Client: The target is a pyridoxamine 5'-phosphate oxidase family protein from Methanomicrobiaceae: MVQLTEDLIEAFNALRIIPLATADKNGVPNVAPMGAKTLADPETILVMDNFMQKTVANIRENPKAAIYVWGEGVKGCFQVHGDVTYVNEGEQFETFRKETLERMPNVPAKGMLVIKITDVYTCTAGPGAGDKLI

The starting nanobody, numbered sequentially along its chain, is: QVQLQESGGGLVQPGGSLRLSCAASGRIEKNANMSWFRQAPGKEREFVATALWSDGLTFYADSVQGRFTVSRDNAKNTVYLQMNSLKPEDTAVYYCAILGGFGYSNGKVYWGQGTQVTVSS

Folding the sequences together gives this model.
């Protein structure tokens, strides 16, 4: 359905930490760092829940997220929106958890956020800033 | 620098099977996600399947779910695509790609040259 550009993919991969925004049912926002993350396919981001207490609480009442893909040395600026599910069992979760613990042995690795991308916007300054790309 | 080489394409009858291979050469991070895409004439390139760094973590496009199986041999830096129950609409050039990975420090995207699959009577 939604397909990412190579610039977005390269930016996502290059950035070690990406801000993840959620909100409760009343619209109170929360932003958390997203470190243990990967693109599973062009529509799907996987994120390990290590320390995401408020984020997970928000997703339970309002299963939506936004991420901001921009940083020093990356090309472009993107805001990515998605629908989120939380997974804490099954083969895909256990495989992702195992790999996370091999890289970061001291994290809880409590669950996996599955973000299905719904919209992508540019946030690069200049003509067309804020335009919907996908 | 990474180079990707696909093989195993060919002509097959509807209902038949093919197995594609993609070998990666050069420096590849252990946790690179290896994906398959395809492009039919006059259409945009579309996602087919991904094998994340581990055998147990795979993702498929809806159109191929249950018919195609992606797998990988990390010792050989090779990803495979087993295509069963092939249909004429599966006719395309199939591309191997690396679009990132867990802990992937190189942001670069890599594409292979493609291998033709033709499903026709």

Consultant: All structures and outcomes here are computed predictions, not measurements.

Client: Is binding impaired by W53N, F59I and F102L together?

Consultant: Yes, severely, the prediction says. In the starting design, Trp53 and Phe102 lie against the target's Glu99 and its neighbours, while Phe59 covers target Ala40, Leu46 and Gln92. The variant has no reliable pose. Losing so much aromatic surface probably hurts, but no single mutation can be blamed.

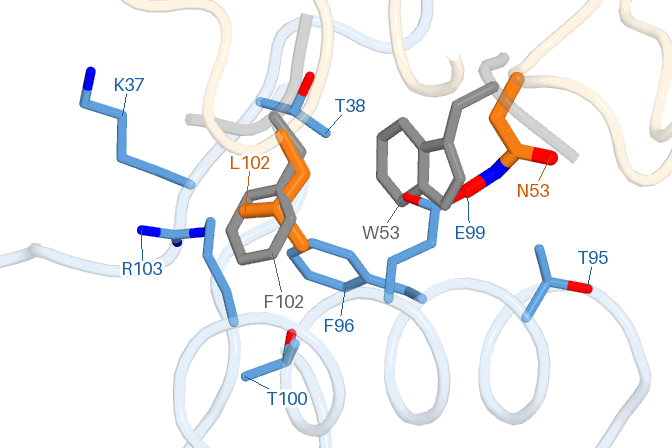
F102L and W53N near target Thr38, Phe96, Glu99 and Arg103, with old side chains gray, new ones orange and target residues blue. Throughout, dashed lines are the polar contacts of just the one model drawn; the text goes by what most predictions agree on, which may be fewer bonds.

Client: Is the variant with L57H, F59S and G107Y a stronger or weaker binder than the incumbent?

Consultant: Much weaker, as modelled, with no dependable placement. Leu57 normally rests on the target's Gln92, Thr95 and Phe96, and Gly107 skims its first helix. Polar replacements in CDR2 or crowding from tyrosine could each be responsible.

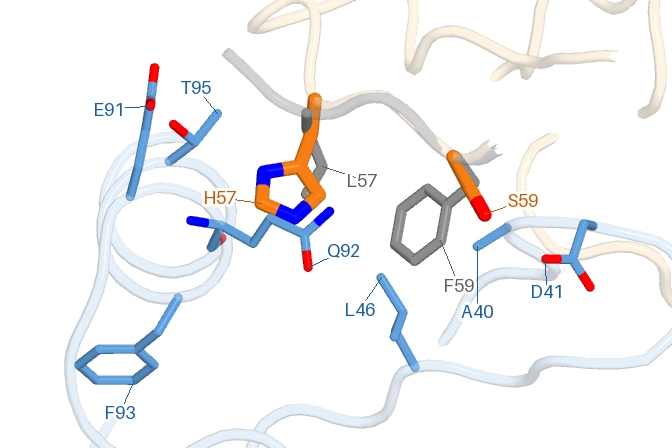
F59S and L57H, overlaid on the earlier pose, near target Ala40, Leu46 and Gln92.

Client: Does L52I reduce the binder's hold on the target?

Consultant: Yes, the predicted hold falls sharply, and the pose becomes uncertain. Leu52 in CDR2 sits against target Ala40. Isoleucine is equally hydrophobic but branches nearer the backbone, which suggests that shape matters here.

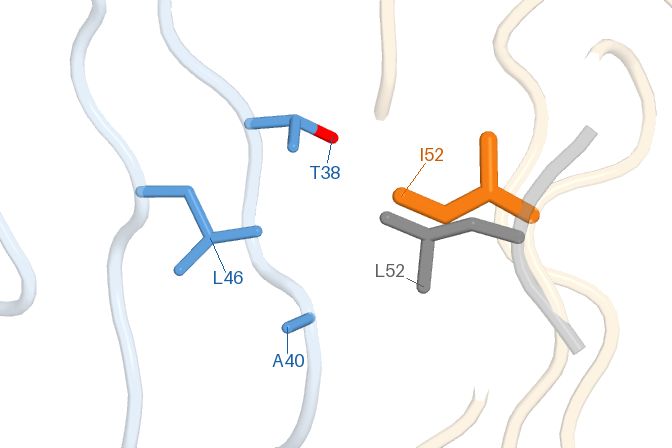
L52I, overlaid on the earlier pose, near target Thr38, Ala40 and Leu46.

Client: Is binding impaired by G101M?

Consultant: Yes, it is predicted to suffer. Gly101 in CDR3 only grazes target Asn13 and Thr38. Met101 makes a backbone hydrogen bond to Thr38 and nearby binder residues gain contacts, while framework Trp111 loses its hydrogen bond to target Glu6. These mixed changes don't clearly explain the decline.

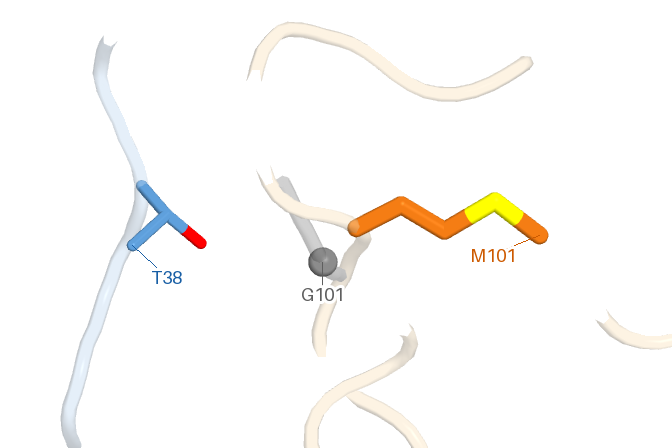
G101M beside target Thr38.

Client: Is K108Y stronger or weaker than the incumbent?

Consultant: Far weaker in the prediction, which finds no convincing pose. Lys108 in CDR3 has only slight contact with target Glu10, but its positive charge may suit that acidic surroundings better than a neutral ring does.

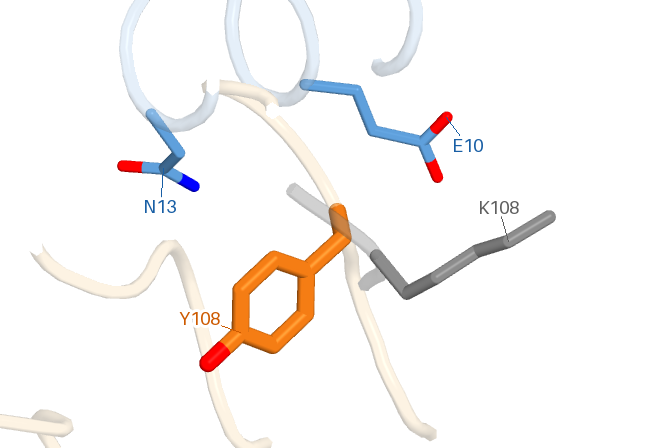
K108Y, overlaid on the earlier pose, near target Glu10 and Asn13.

Client: Does L57S loosen the hold?

Consultant: Yes, the computed hold is greatly reduced, with no trustworthy pose. Serine is probably too small and polar to replace leucine against the target helix bearing Gln92, Thr95 and Phe96. The starting design remains the incumbent.

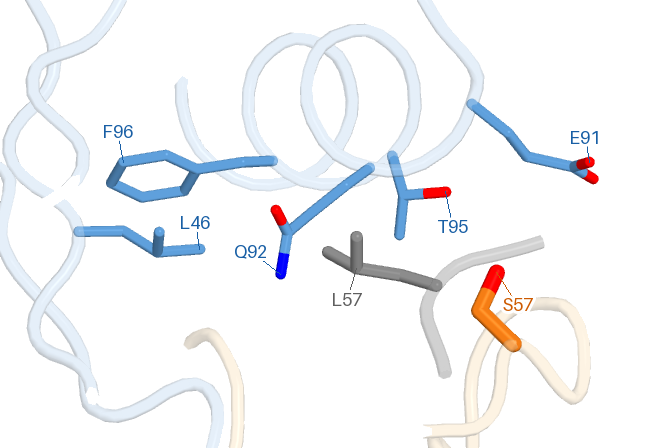
L57S near target Gln92, Thr95 and Phe96.

Client: Is binding impaired by G103F?

Consultant: Not at all; predicted binding is enhanced, and this becomes the incumbent. Gly103 in CDR3 has no lasting contact, whereas phenylalanine lies against target Arg103 and Met104, whose long side chains suit an aromatic ring. The backbones of binder Gly101 and Gly107 also gain hydrogen bonds to target Thr38 and Asn13, respectively.

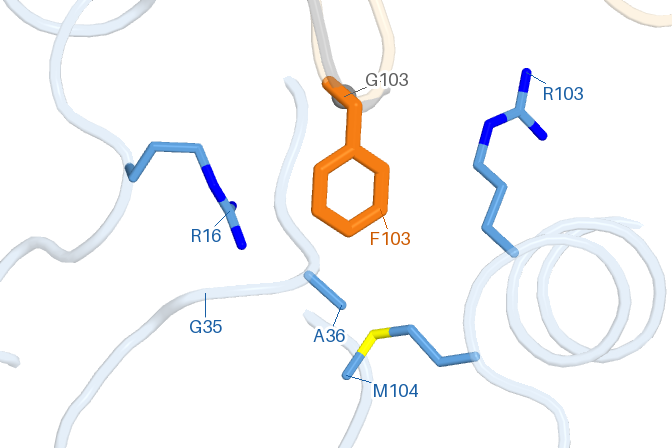
G103F near target Ala36, Arg103 and Met104.

Client: Is V109I stronger or weaker than the incumbent?

Consultant: Stronger, by prediction, so it is carried forward. Both side chains meet target Glu6, Ile9 and Glu10, and the extra carbon may fill that helical surface better. Binder Ser54 gains a hydrogen bond to target Glu99, although the backbone bonds from position 109 to Glu10 and from Gly107 to Asn13 disappear.

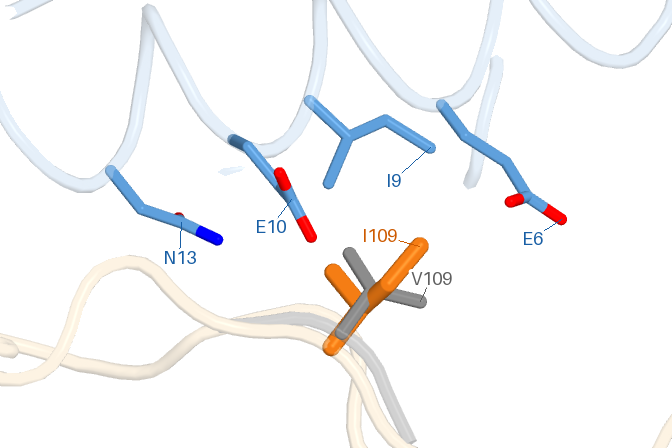
V109I against target Glu6, Ile9 and Glu10.

Client: Does G56A reduce the hold?

Consultant: No, the modelled hold becomes firmer, and we keep the mutation. Gly56 in CDR2 hardly reaches target Glu91, while alanine's methyl group nestles against Glu91 and Thr95, plausibly filling a small gap. Binder Asn31 replaces Ser54 in hydrogen bonding to target Glu99, and framework Arg45 gains a backbone bond to target Gln3.

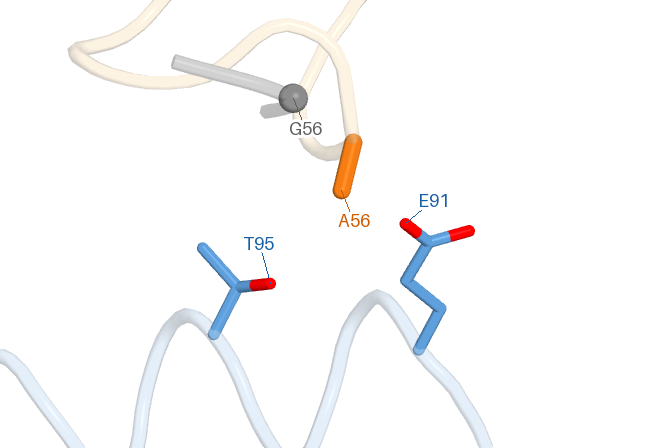
G56A beside target Glu91 and Thr95.

Client: Is binding impaired by L57F?

Consultant: Yes, the prediction has it impaired. The ring retains leucine's contacts with target Gln92 and Thr95 and adds Leu46 and Phe96. However, binder Ala56 loses touch with Thr95, and Arg45 loses its bond to Gln3. The larger side chain may nudge its neighbours out of place.

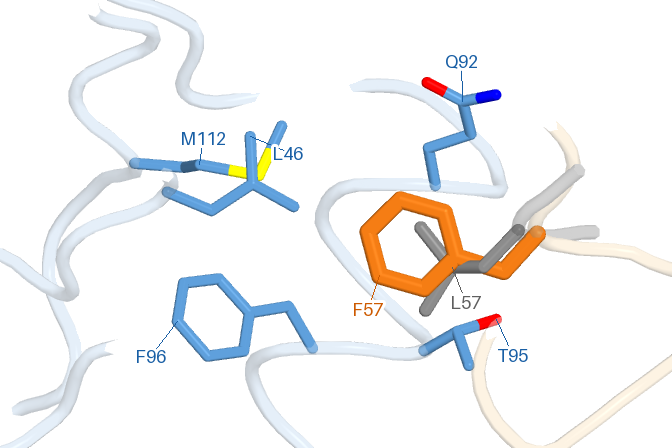
L57F among target Leu46, Gln92, Thr95 and Phe96.

Client: Is N33S stronger or weaker than the incumbent?

Consultant: Weaker, as computed. Asn33 in CDR1 hydrogen bonds to target Thr38 and the backbone of Leu39. Serine makes no consistent contact, presumably because it is too short to reach that strand. Binder Asn31 also loses its bond to target Glu99.

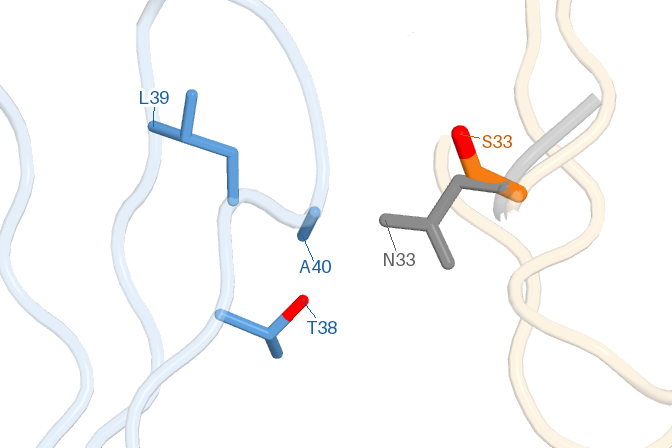
N33S near target Thr38, Leu39 and Ala40.

Client: Does L99D reduce the hold?

Consultant: Yes, a large loss is predicted. Leu99 in CDR3 leans on target Ile9 and bonds through its backbone to Asn13. Aspartate loses both interactions and merely brushes Asn13. A charged group is probably a poor partner for hydrophobic Ile9.

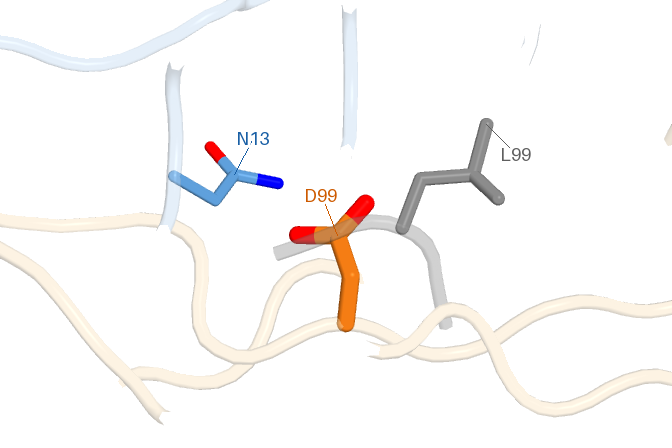
L99D near target Asn13, with the old binder overlaid on the new pose.

Client: Is binding impaired by Y104F?

Consultant: No, predicted binding is preserved, though without a gain the incumbent stays. Tyr104 in CDR3 touches target Asn13, while phenylalanine touches Arg16 instead. The hydroxyl seems dispensable.

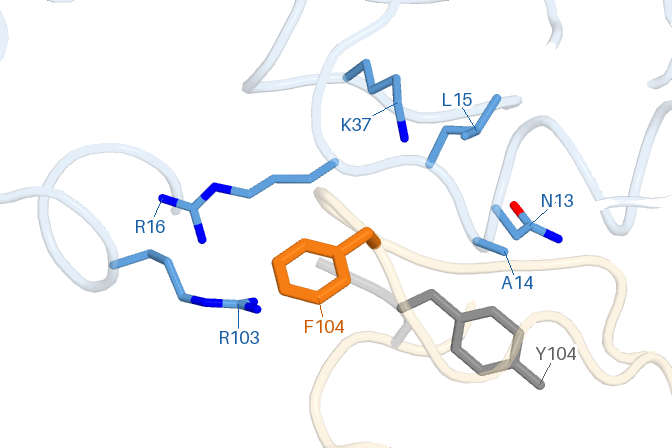
Y104F near target Asn13 and Arg16.

Client: Is the variant with L57W, F103G and Y104H stronger or weaker than the incumbent?

Consultant: It is expected to be much weaker. Trp57 reaches further than leucine, to target Leu46, Phe96 and Met112, and His104 moves from target Asn13 to Leu15 and Arg16. Gly103 gives up target Arg103 and Met104 for backbone bonding to Lys37. Binder Asn33 and Thr50 lose their respective bonds to target Thr38 and Ala40. Both bulk at 57 and losing Phe103 are plausible causes, but this trial can't separate them.

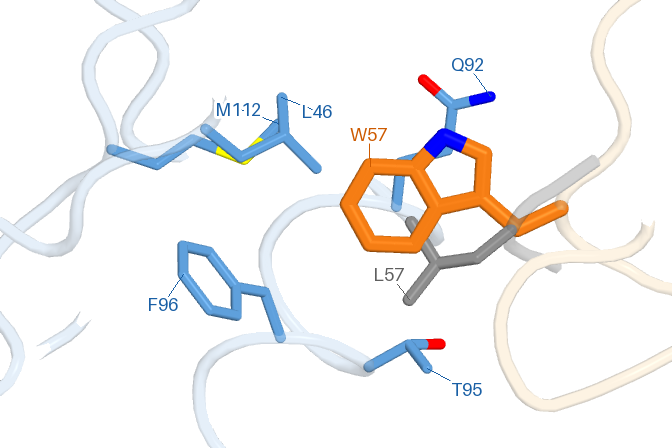
L57W among target Leu46, Gln92, Thr95, Phe96 and Met112.

Client: Do L99K, G101R and Y104F together reduce the hold?

Consultant: Yes, drastically in the prediction, and no credible pose emerges. Y104F alone is tolerated, so suspicion falls on the other mutations. They put long, charged side chains where Leu99 meets target Ile9 and where Gly101's backbone bonds to target Thr38.

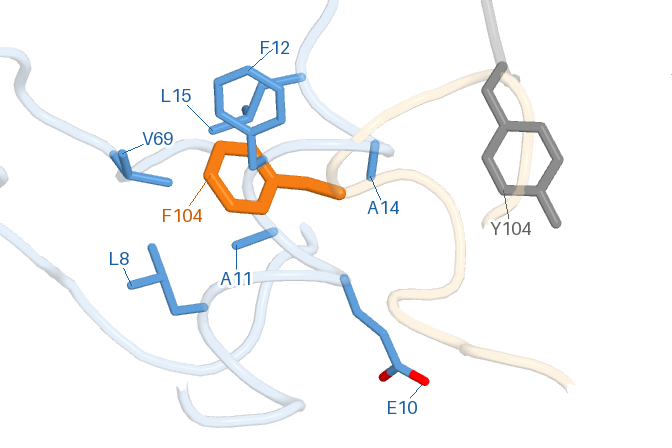
Y104F, overlaid on the earlier pose, near target Phe12, Ala14 and Leu15.

Client: Is binding impaired by A32V, S105I and G107S together?

Consultant: Not at all; the prediction improves, and all three are kept. Binder positions 32 and 105 have no persistent target contact before or after. Gly107 only skims the first helix, whereas Ser107 settles against target Asn13 and Ala14, with a backbone hydrogen bond to Asn13. Binder Lys108 gains a salt bridge to target Glu10, and Ile109 a backbone bond to it. Serine may help seat the loop, but its contribution isn't isolated.

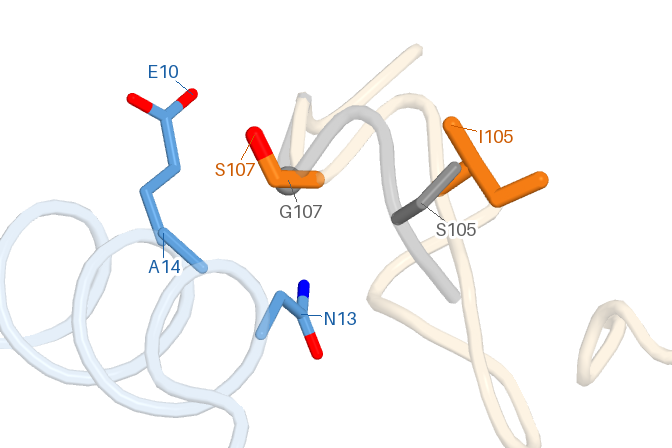
G107S and S105I, shown with target Glu10, Asn13 and Ala14.

Client: Which design is best overall?

Consultant: That last one, carrying A32V, G56A, G103F, S105I, G107S and V109I. It is predicted to bind far better than the start, with a confidently modelled interface: QVQLQESGGGLVQPGGSLRLSCAASGRIEKNVNMSWFRQAPGKEREFVATALWSDALTFYADSVQGRFTVSRDNAKNTVYLQMNSLKPEDTAVYYCAILGGFFYINSKIYWGQGTQVTVSS

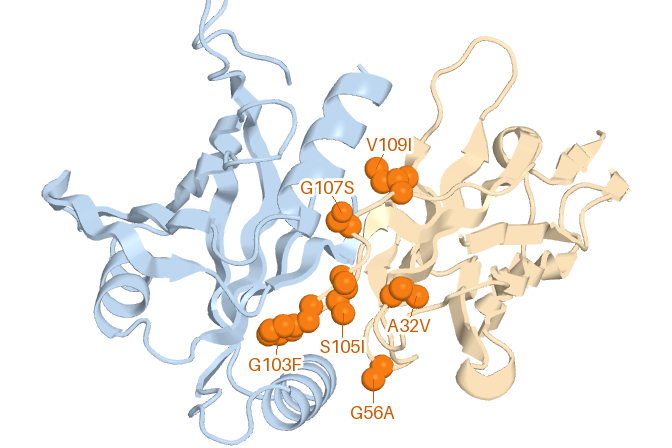
The final complex, with the target pale blue, the binder pale orange and side chains differing from the start as orange spheres.

Client: What does this target want from a binder?

Consultant: The predictions favor closely fitted hydrophobic side chains among specific hydrogen bonds. Along the target helix from Glu91 to Arg103 and the adjoining Met104, they favor small Ala56, medium-sized Leu57 and aromatic Phe103, alongside the retained Trp53 and Phe102, which are only tested in combination.

Around target Thr38 to Pro42, they favor Asn33 for hydrogen bonding, Gly101 and Leu52, with Thr50, Phe37, Phe47 and Phe59 completing the contact. The target's first helix suits hydrophobic Leu99 and Ile109 against Ile9, positive Lys108 beside Glu10, and possibly Ser107 at Asn13. Binder position 104 accepts tyrosine or phenylalanine.

The predictions argue against charge at binder position 99, long side chains at 101, serine at 33, isoleucine at 52, tyrosine at 108, and either small polar or aromatic residues at 57. Touching more target residues does not by itself improve predicted binding.